# Changing a minibinder against a Donghicola response regulatory domain

The starting design is an 83-residue helical minibinder that lays its third and fourth helices across its target, a response regulatory domain-containing protein from Donghicola. All structures and outcomes here are computer predictions, and real binding may differ.

Target sequence: MRVALIEDDDLHAEVVGRWMARESRVVFKRFHSATEFLDSLTSNDSDLPDVVFVDYHLGESTGAEFVTKIRGMTDARSDIGIVLFSGVDIVEFSEILEGLDVDGFLLKDDLSRERLTMVAGLAVQSSHRRQELSELKGR

Starting design: MSEEEEELERAVRRSAEEAGRNIGRVSAERARRLLRELRRAPSPSQNFRIVFSQTRTAKNDAEFFFYMQIFNALLQLRRARRQ

Co-folded model of the target and the binder:
């Protein structure tokens, strides 16, 4: 399973990275920004991630802009699993989640290795179902 | 009622079974209570809020997993409607 993380905070990224390193079936890569991640998804892409965790607050932009950009793509990149991370109050976040085409969420206060792994797995399943639907429509 | 309600009931049942197998047990009582709340909700937006708030009250990882699977089921139902 290929897991990407878009996270500006080095301390949070280190914790997540340490947990992912313990998962023998996980290939993990951290990106500092949505722009860095999107640059890595060129048309010459050899290895799409199965799931990307993106911080909702990315400094100058939001995870919402990232989700919209990925889902607007016309190829397999649009089917990548997306999980939103947030450290902020949940009332506003639930309304944001309802409006975005994501495959999961995780509050940073609720974070654990077990929950991270569970949410990643659910998002991959959701991405696979999205991919199957895209293939049926393409036929 | 609707095919959406039937899909949601199936998702709730599946989620309770998987949580019991992997992490711990979630009572049938919790599953029935959640279904009652979702049926009373005035809109799809309320369903997201109900499930999301339950993840904050989860007492253990089995409950968290149960609610997260339901959340993913809601996302899939919404995605299907946009077809």
């Amino acid at each position: 399973m290929r897991v990407a993380l878009i996270e500006d905070d080095d301390l949070h990224a280190e914790v997540v990275g340490r947990w992912m390193a313990r998962e023998s079936r996980v290939v993990f890569k951290r990106f500092h920004s949505a722009t860095e991640f999107l640059d890595s998804l060129t048309s010459n892409d050899s290895d799409l991630p199965d799931v990307v965790f993106v911080d909702y607050h990315l400094g100058e932009s939001t995870g919402a802009e990232f989700v919209t950009k990925i889902r607007g793509m016309t190829d397999a990149r649009s089917d990548i699993g997306i999980v939103l991370f947030s450290g902020v109050d949940i009332v506003e976040f639930s309304e944001i989640l309802e409006g975005l085409d994501v495959d999961g969420f995780l509050l940073k206060d609720d974070l654990s290795r077990e929950r991270l792994t569970m949410v990643a797995g659910l998002a991959v399943q959701s991405s696979h179902r999205r991919q199957e639907l895209s293939e049926l429509k393409g036929r | 009622m609707s095919e959406e309600e039937e899909e949601l009931e199936r998702a709730v049942r599946r989620s309770a079974e998987e949580a019991g197998r992997n992490i711990g047990r979630v009572s049938a009582e919790r599953a029935r209570r959640l279904l009652r709340e979702l049926r009373r909700a005035p809109s799809p937006s309320q369903n997201f809020r109900i499930v999301f708030s339950q993840t904050r009250t989860a007492k253990n990882d089995a409950e968290f997993f149960f609610y997260m699977q339901i959340f993913n089921a809601l996302l899939q139902l919404r995605r299907a409607r946009r077809q």

Residues numbered below up to 83 are the binder's, and higher numbers are the target's. Helix 3 (including positions 44 to 56) sets Phe52 among the target's Ile90, Leu97, Phe105 and Leu107. Helix 4 (including 61 to 82) rests Phe64 and Phe65 against the target helix bearing Met118, Val119 and Leu122, then reaches an acidic loop with its arginines. Each round alters the working design, the best so far.

## Tyrosine in place of Arg49, asparagine in place of Thr55

Is it true that this pair would leave binding unaffected? Yes, predicted binding is essentially the same. Position 49 trades its salt bridge with the target's Glu95 for packing against Val91 and Ser94, while position 55 loses touch with Phe105. Gains and losses may cancel, and the starting design stays.

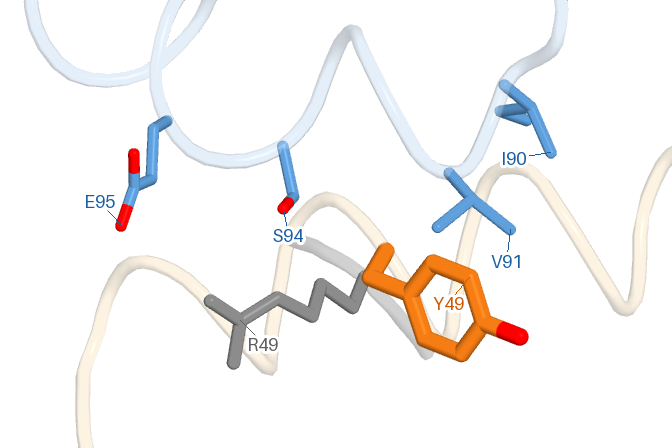
Tyrosine (orange) in place of Arg49 (gray), with the target's Ile90, Val91, Ser94 and Glu95 (blue). Dashes in these pictures mark polar contacts in a single prediction; the text follows the consensus of the predictions, so the two can differ.

## Tyrosine in place of Phe48, lysine in place of Arg78

What impact do these changes have on binding strength? The prediction shows almost none. Tyr48 leans on the target's Glu98 as phenylalanine does. Lys78 stops packing there but preserves the hydrogen bonds to the backbone of Glu98 and Leu100. Neither is carried forward.

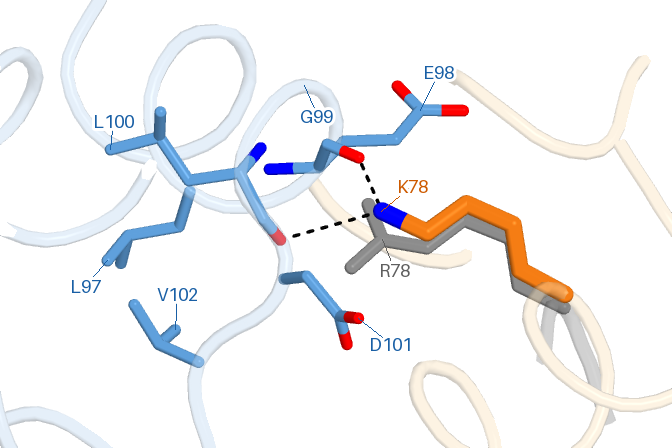
Lysine in place of Arg78, beside the target's Glu98 and Leu100.

## Tryptophan in place of Phe48, leucine in place of Arg79

Would this pair be expected to raise or lower binding? Neither, most likely. Trp48 still meets the target's Glu98. Leu79 gives up salt bridges to Asp101 and Asp103 but also removes a positive charge beside Arg130, which may compensate. The working design stands.

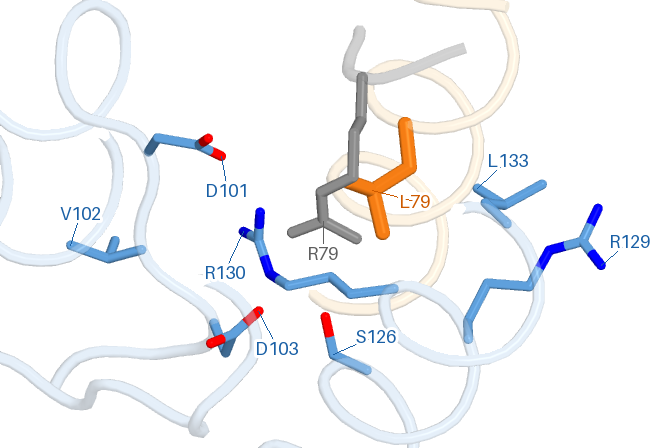
Leucine in place of Arg79, near the target's Asp101, Asp103 and Arg130.

## Tryptophan in place of Phe48, alanine in place of Arg49

With these changes, would you call the binder stronger or weaker? Weaker, as modelled, so both are dropped. Trp48 adds a hydrogen bond to the target's Glu98, but Ala49 loses the Glu95 salt bridge and only grazes Ser94. Unlike tyrosine, alanine offers little packing in exchange, a plausible but unisolated cause.

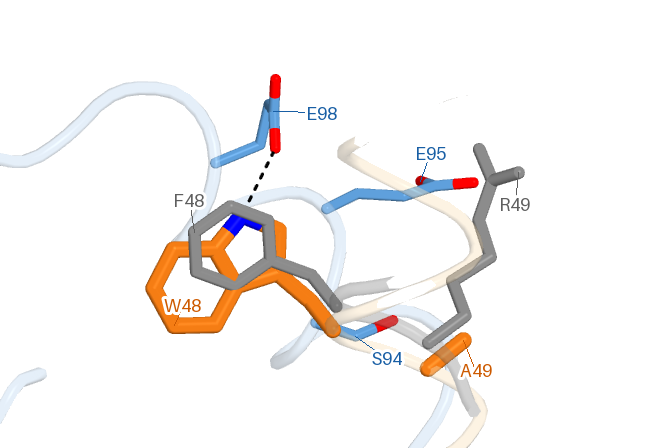
Tryptophan in place of Phe48 and alanine in place of Arg49, with the target's Ser94, Glu95 and Glu98.

## Valine in place of Phe48, histidine in place of Phe64

Do these changes gain affinity? No, predicted affinity falls, and they are discarded. Val48 still reaches the target's Glu98, while the more polar His64 keeps Arg115 but loses Leu106 and Val119. Reduced hydrophobic coverage at either position could be responsible.

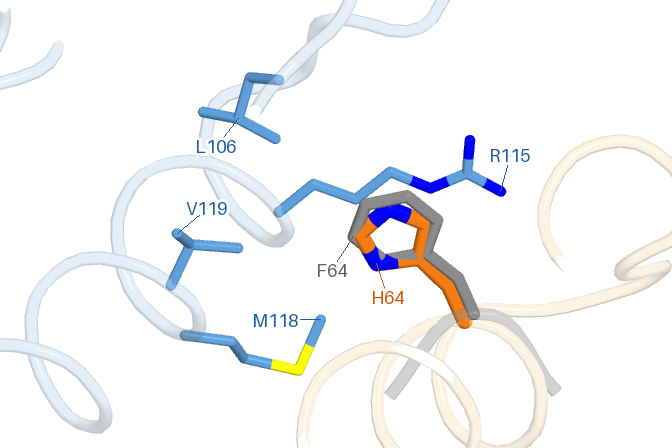
Histidine in place of Phe64, near the target's Leu106, Arg115 and Val119.

## Glutamate in place of Gln76

Is it true that this change would leave binding unaffected? No, binding is predicted to rise. Glutamine rests against the target's Arg129, whereas glutamate forms a hydrogen bond with Ser126. Its negative charge probably also suits the nearby arginine. Glu76 enters the working design.

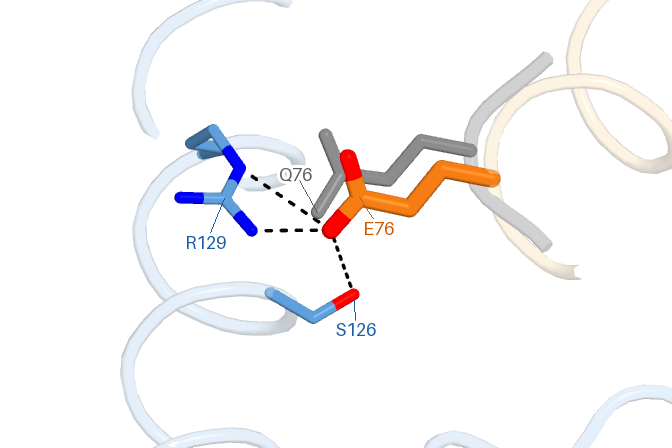
Glutamate in place of Gln76, with the target's Ser126 and Arg129.

## Tyrosine in place of Phe52, asparagine in place of Arg78

How does this pair affect binding strength? Computed strength increases, and both are kept. Position 52 shifts from the target's Phe93, Ser94 and Leu97 toward Ile90, Leu106 and Leu107, retaining Phe105. Tyrosine, with its added hydroxyl, makes hydrogen bonds to Asp110 and the Leu107 backbone.

Asn78 keeps arginine's backbone bonds to Glu98 and Leu100 and adds Leu97, while the binder's Pro44 and Ser45 settle against that target helix. Either change could supply the gain.

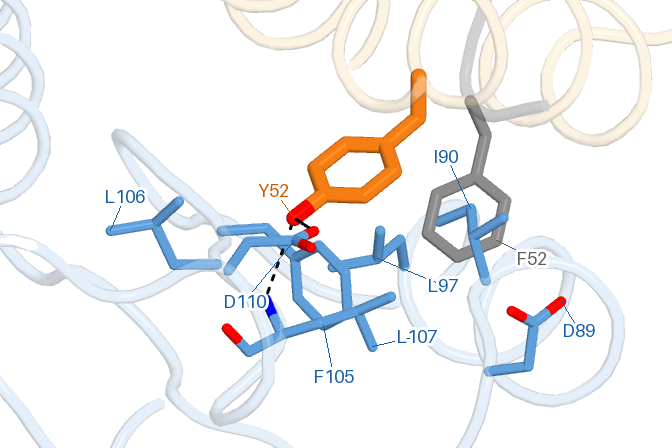
Tyrosine in place of Phe52, among the target's Ile90, Phe105, Leu107 and Asp110.

## Alanine in place of Pro44, valine in place of Arg49

Relative to the working design, should these changes raise or lower binding? Neither; the prediction is level, and they are not adopted. Ala44 retains proline's contact with the target's Glu98. Arg49 now packs on Ile90, Val91 and Ser94 without a salt bridge, and valine covers much the same ground, missing only Ser94.

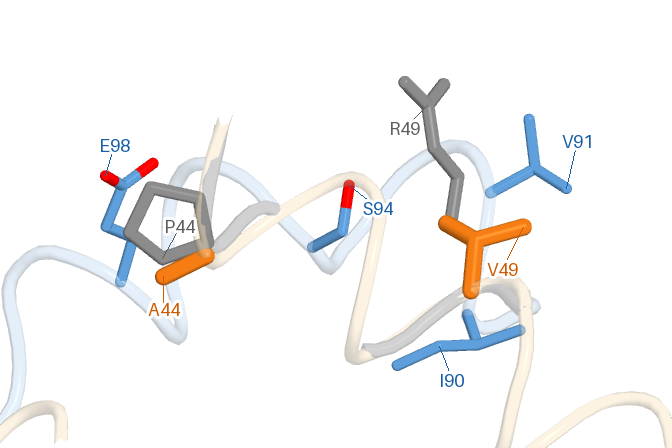
Valine in place of Arg49 and alanine in place of Pro44, with the target's Ile90, Val91 and Glu98.

## Asparagine in place of Phe64, aspartate in place of Glu76

Would this pair make a stronger or weaker binder? Neither; it is predicted to be comparable and is set aside. Asp76 preserves the hydrogen bond to the target's Ser126 and the salt bridge that Glu76 now makes with Arg129, though it lies near acidic Asp103. Asn64 loses Arg115 and Val119, keeping only Met118, so a ring here appears dispensable in this setting.

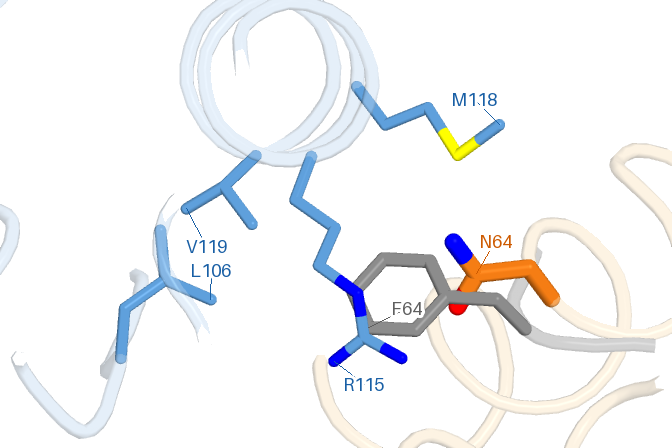
Asparagine in place of Phe64, near the target's Arg115, Met118 and Val119.

## Serine in place of Phe48, phenylalanine in place of Tyr52

Is this a gain-of-affinity pair? No, modelled affinity declines, and neither is retained. Little Ser48 gives up the ring's packing on the target's Ser94, Leu97 and Glu98. Phe52 keeps most of its hydrophobic neighbours but loses the hydrogen bonds to Leu107 and Asp110. Both losses may matter.

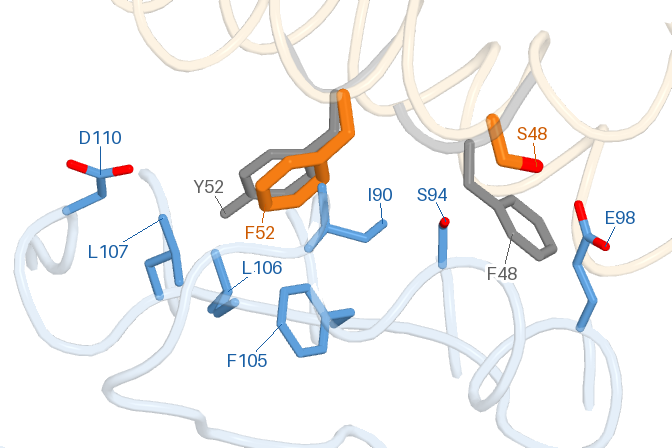
Phenylalanine in place of Tyr52 and serine in place of Phe48, with the target's Glu98, Leu107 and Asp110.

## Alanine in place of Met68

Is it true that this change would leave binding unaffected? Yes, essentially, in the prediction. Methionine lies against the target's Val119 and Leu122, while alanine just brushes Leu122. New hydrogen bonds from the binder's Asn72 to Ser126 and Arg129 may offset the loss. Met68 stays.

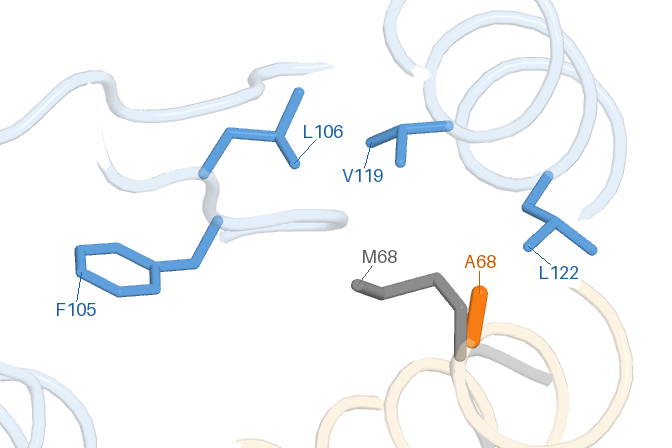
Alanine in place of Met68, near the target's Val119 and Leu122.

## Serine in place of Asp61, histidine in place of Gln69

What is the impact of this pair on binding strength? It is predicted to increase, and both join the working design. Ser61 exchanges packing on the target's Met118 for a hydrogen bond to Glu114, and a neutral hydroxyl plausibly suits that acidic neighbour better than aspartate. His69 rests on Leu122 as glutamine does. Their contributions cannot be separated.

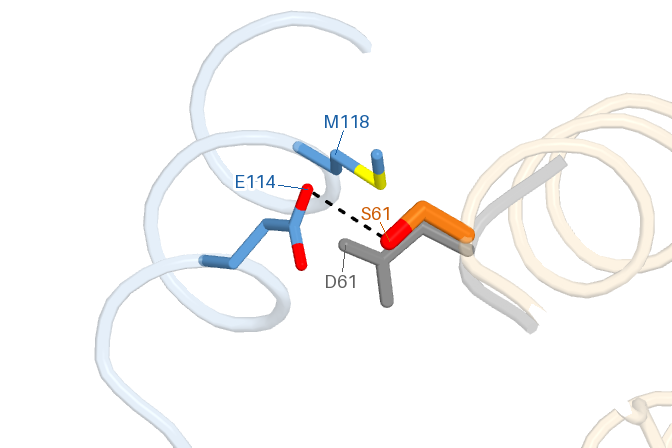
Serine in place of Asp61, with the target's Glu114 and Met118.

## Alanine in place of Pro44, alanine in place of Met68

Would these changes be expected to raise or lower binding? Lower it, most likely, so they are left behind. Ala44 still touches the target's Glu98, and Ala68 again sheds most of its packing on Val119 and Leu122. Each appears in an earlier neutral round, so the cost may depend on their combination or on the updated working design.

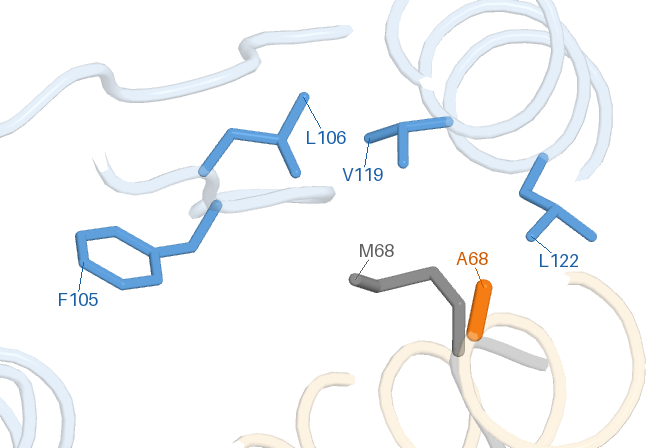
Alanine in place of Met68, beside the target's Val119 and Leu122.

## Leucine in place of Glu4, alanine in place of Met68

Would you call the result stronger or weaker? Weaker, by prediction, and it is dropped. Position 4, in helix 1, has no lasting target contact with either residue. Ala68 loses Val119 and most of its hold on Leu122, and Asn72 bonds to Ser126 without the Arg129 bond seen for alanine alone. Met68 may matter more now, though an indirect effect of Leu4 remains possible.

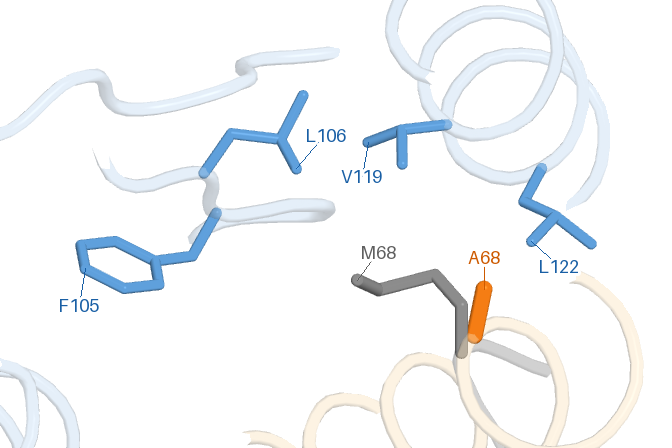
Alanine in place of Met68, with the target's Phe105, Val119 and Leu122.

## Alanine in place of Pro44, isoleucine in place of Thr55

Does this pair improve affinity? No, computed affinity drops, and the working design stands. Ala44 keeps the target's Glu98, and Ile55 loses only threonine's faint touch on Arg115. These contacts do not explain the decline.

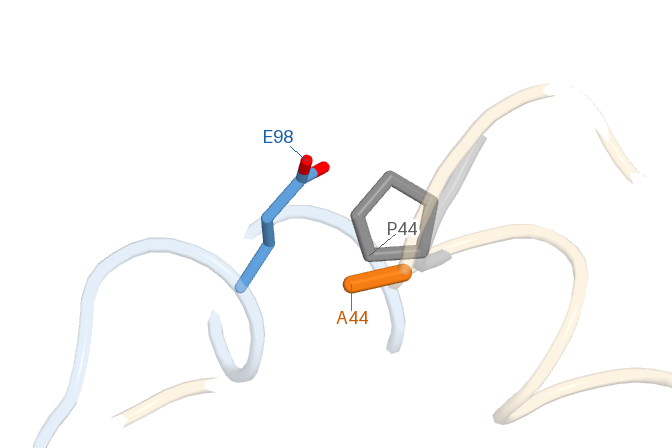
Alanine in place of Pro44, beside the target's Glu98.

## Methionine in place of Arg49

Is it true that this change would leave binding unaffected? Yes, the prediction hardly moves, and Arg49 stays. Arginine packs on the target's Val91 and Ser94, methionine on Ile90 and Val91. At this stage, the position seems to need no charge.

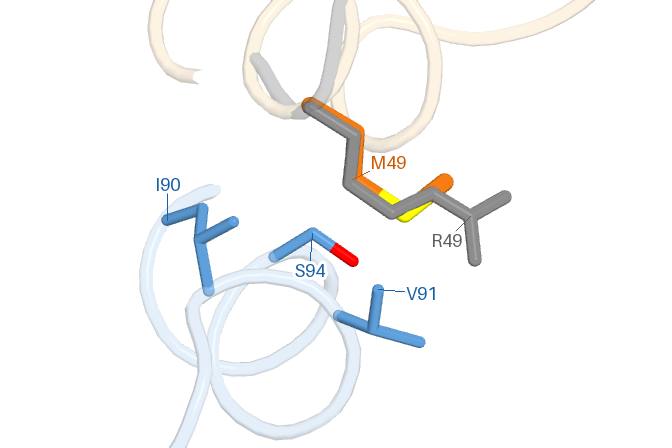
Methionine in place of Arg49, with the target's Ile90, Val91 and Ser94.

## Isoleucine in place of Thr55, alanine in place of Ile70

How do these changes affect binding strength? Predicted strength falls sharply, and both are discarded. Position 55 skims the target's Arg115 either way, and position 70 has no stable target contact. Yet the binder's Phe64, Phe65 and Arg82 lose contact with Val119, Leu122 and Gly99, respectively. The changes may disturb the internal packing that positions helix 4.

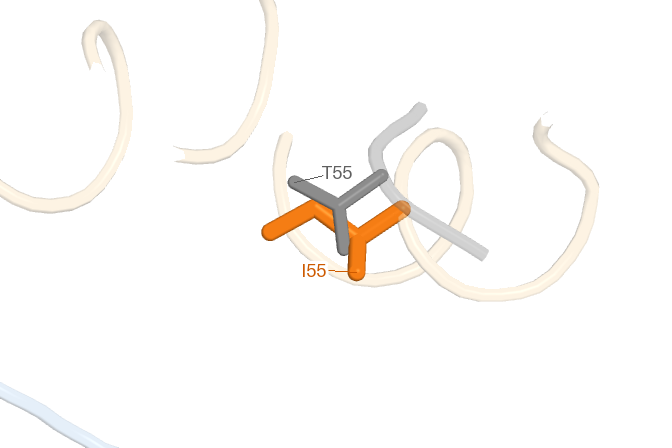
Isoleucine in place of Thr55, with no target residue close enough to be drawn.

## Lysine in place of Pro44, proline in place of Ser45

Should this pair raise or lower binding? The prediction lowers it greatly, so neither is kept. Lys44 loses the target's Glu98 despite its complementary charge, and Pro45 keeps Glu98 but loses Ser94 and Glu95. Moving the rigid proline along may reshape the start of helix 3.

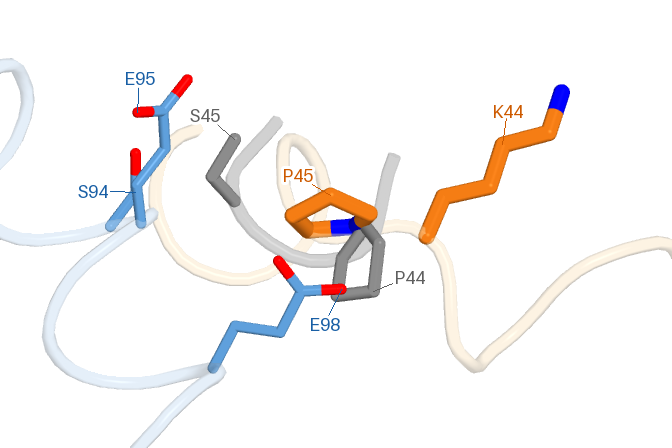
Proline in place of Ser45 and lysine in place of Pro44, with the target's Ser94, Glu95 and Glu98.

## Methionine in place of Tyr52, methionine in place of Phe65

Would these changes give a stronger or weaker binder? Weaker, as computed, and they are not adopted. Met65 preserves the contacts with the target's Met118 and Leu122. Met52 shifts toward Phe93, Ser94 and Leu97, abandoning the hydrogen bonds to Leu107 and Asp110. That loss is a likely contributor, though the pair does not isolate it.

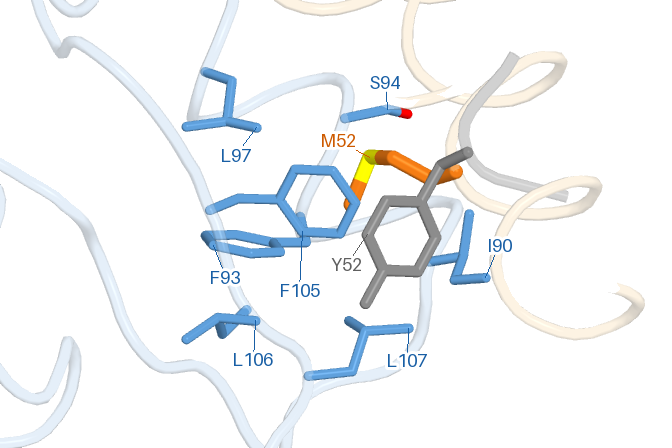
Methionine in place of Tyr52, among the target's Ile90, Phe93, Leu97, Phe105 and Leu107.

## The resulting design

The best design overall carries Tyr52, Ser61, His69, Glu76 and Asn78. It is predicted to bind far better than the start, with a confidently modelled interface.

Final design: MSEEEEELERAVRRSAEEAGRNIGRVSAERARRLLRELRRAPSPSQNFRIVYSQTRTAKNSAEFFFYMHIFNALLELNRARRQ

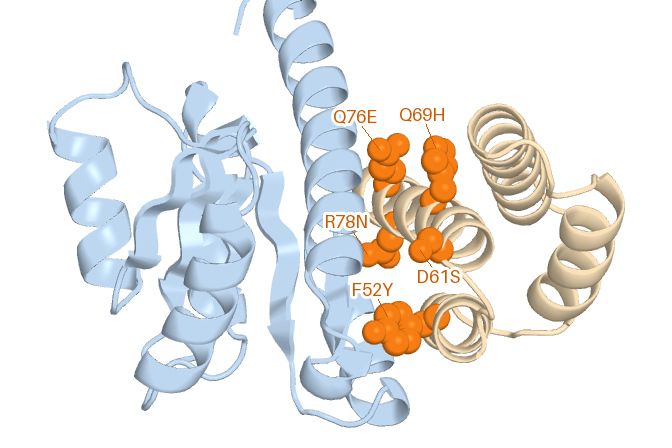
The final complex, with the target pale blue, the binder pale orange and the changed side chains as orange spheres.

## What this target wants

On helix 3, the predictions favor tyrosine at 52, which combines hydrophobic packing with hydrogen bonds to the target's Leu107 backbone and Asp110. They favor an aromatic ring at 48 and Pro44 and Ser45 against the Glu98 helix. Position 49 accepts varied side chains large enough to reach Val91.

On helix 4, they favor hydrophobic side chains at 65 and 68, with histidine at 69, over the target's Met118, Val119 and Leu122; position 64 is more forgiving. Around this patch, they favor serine at 61 facing Glu114, an acid at 76 facing Ser126 and Arg129, and asparagine at 78 bonding to the backbone of Leu97 and Glu98. Only Glu76 shows its benefit as a lone change.

The predictions disfavor shifting the proline, introducing isoleucine at 55, shrinking Phe48, Met68 or Ile70, cutting Arg49 to alanine and replacing Tyr52, although each warning comes from paired changes.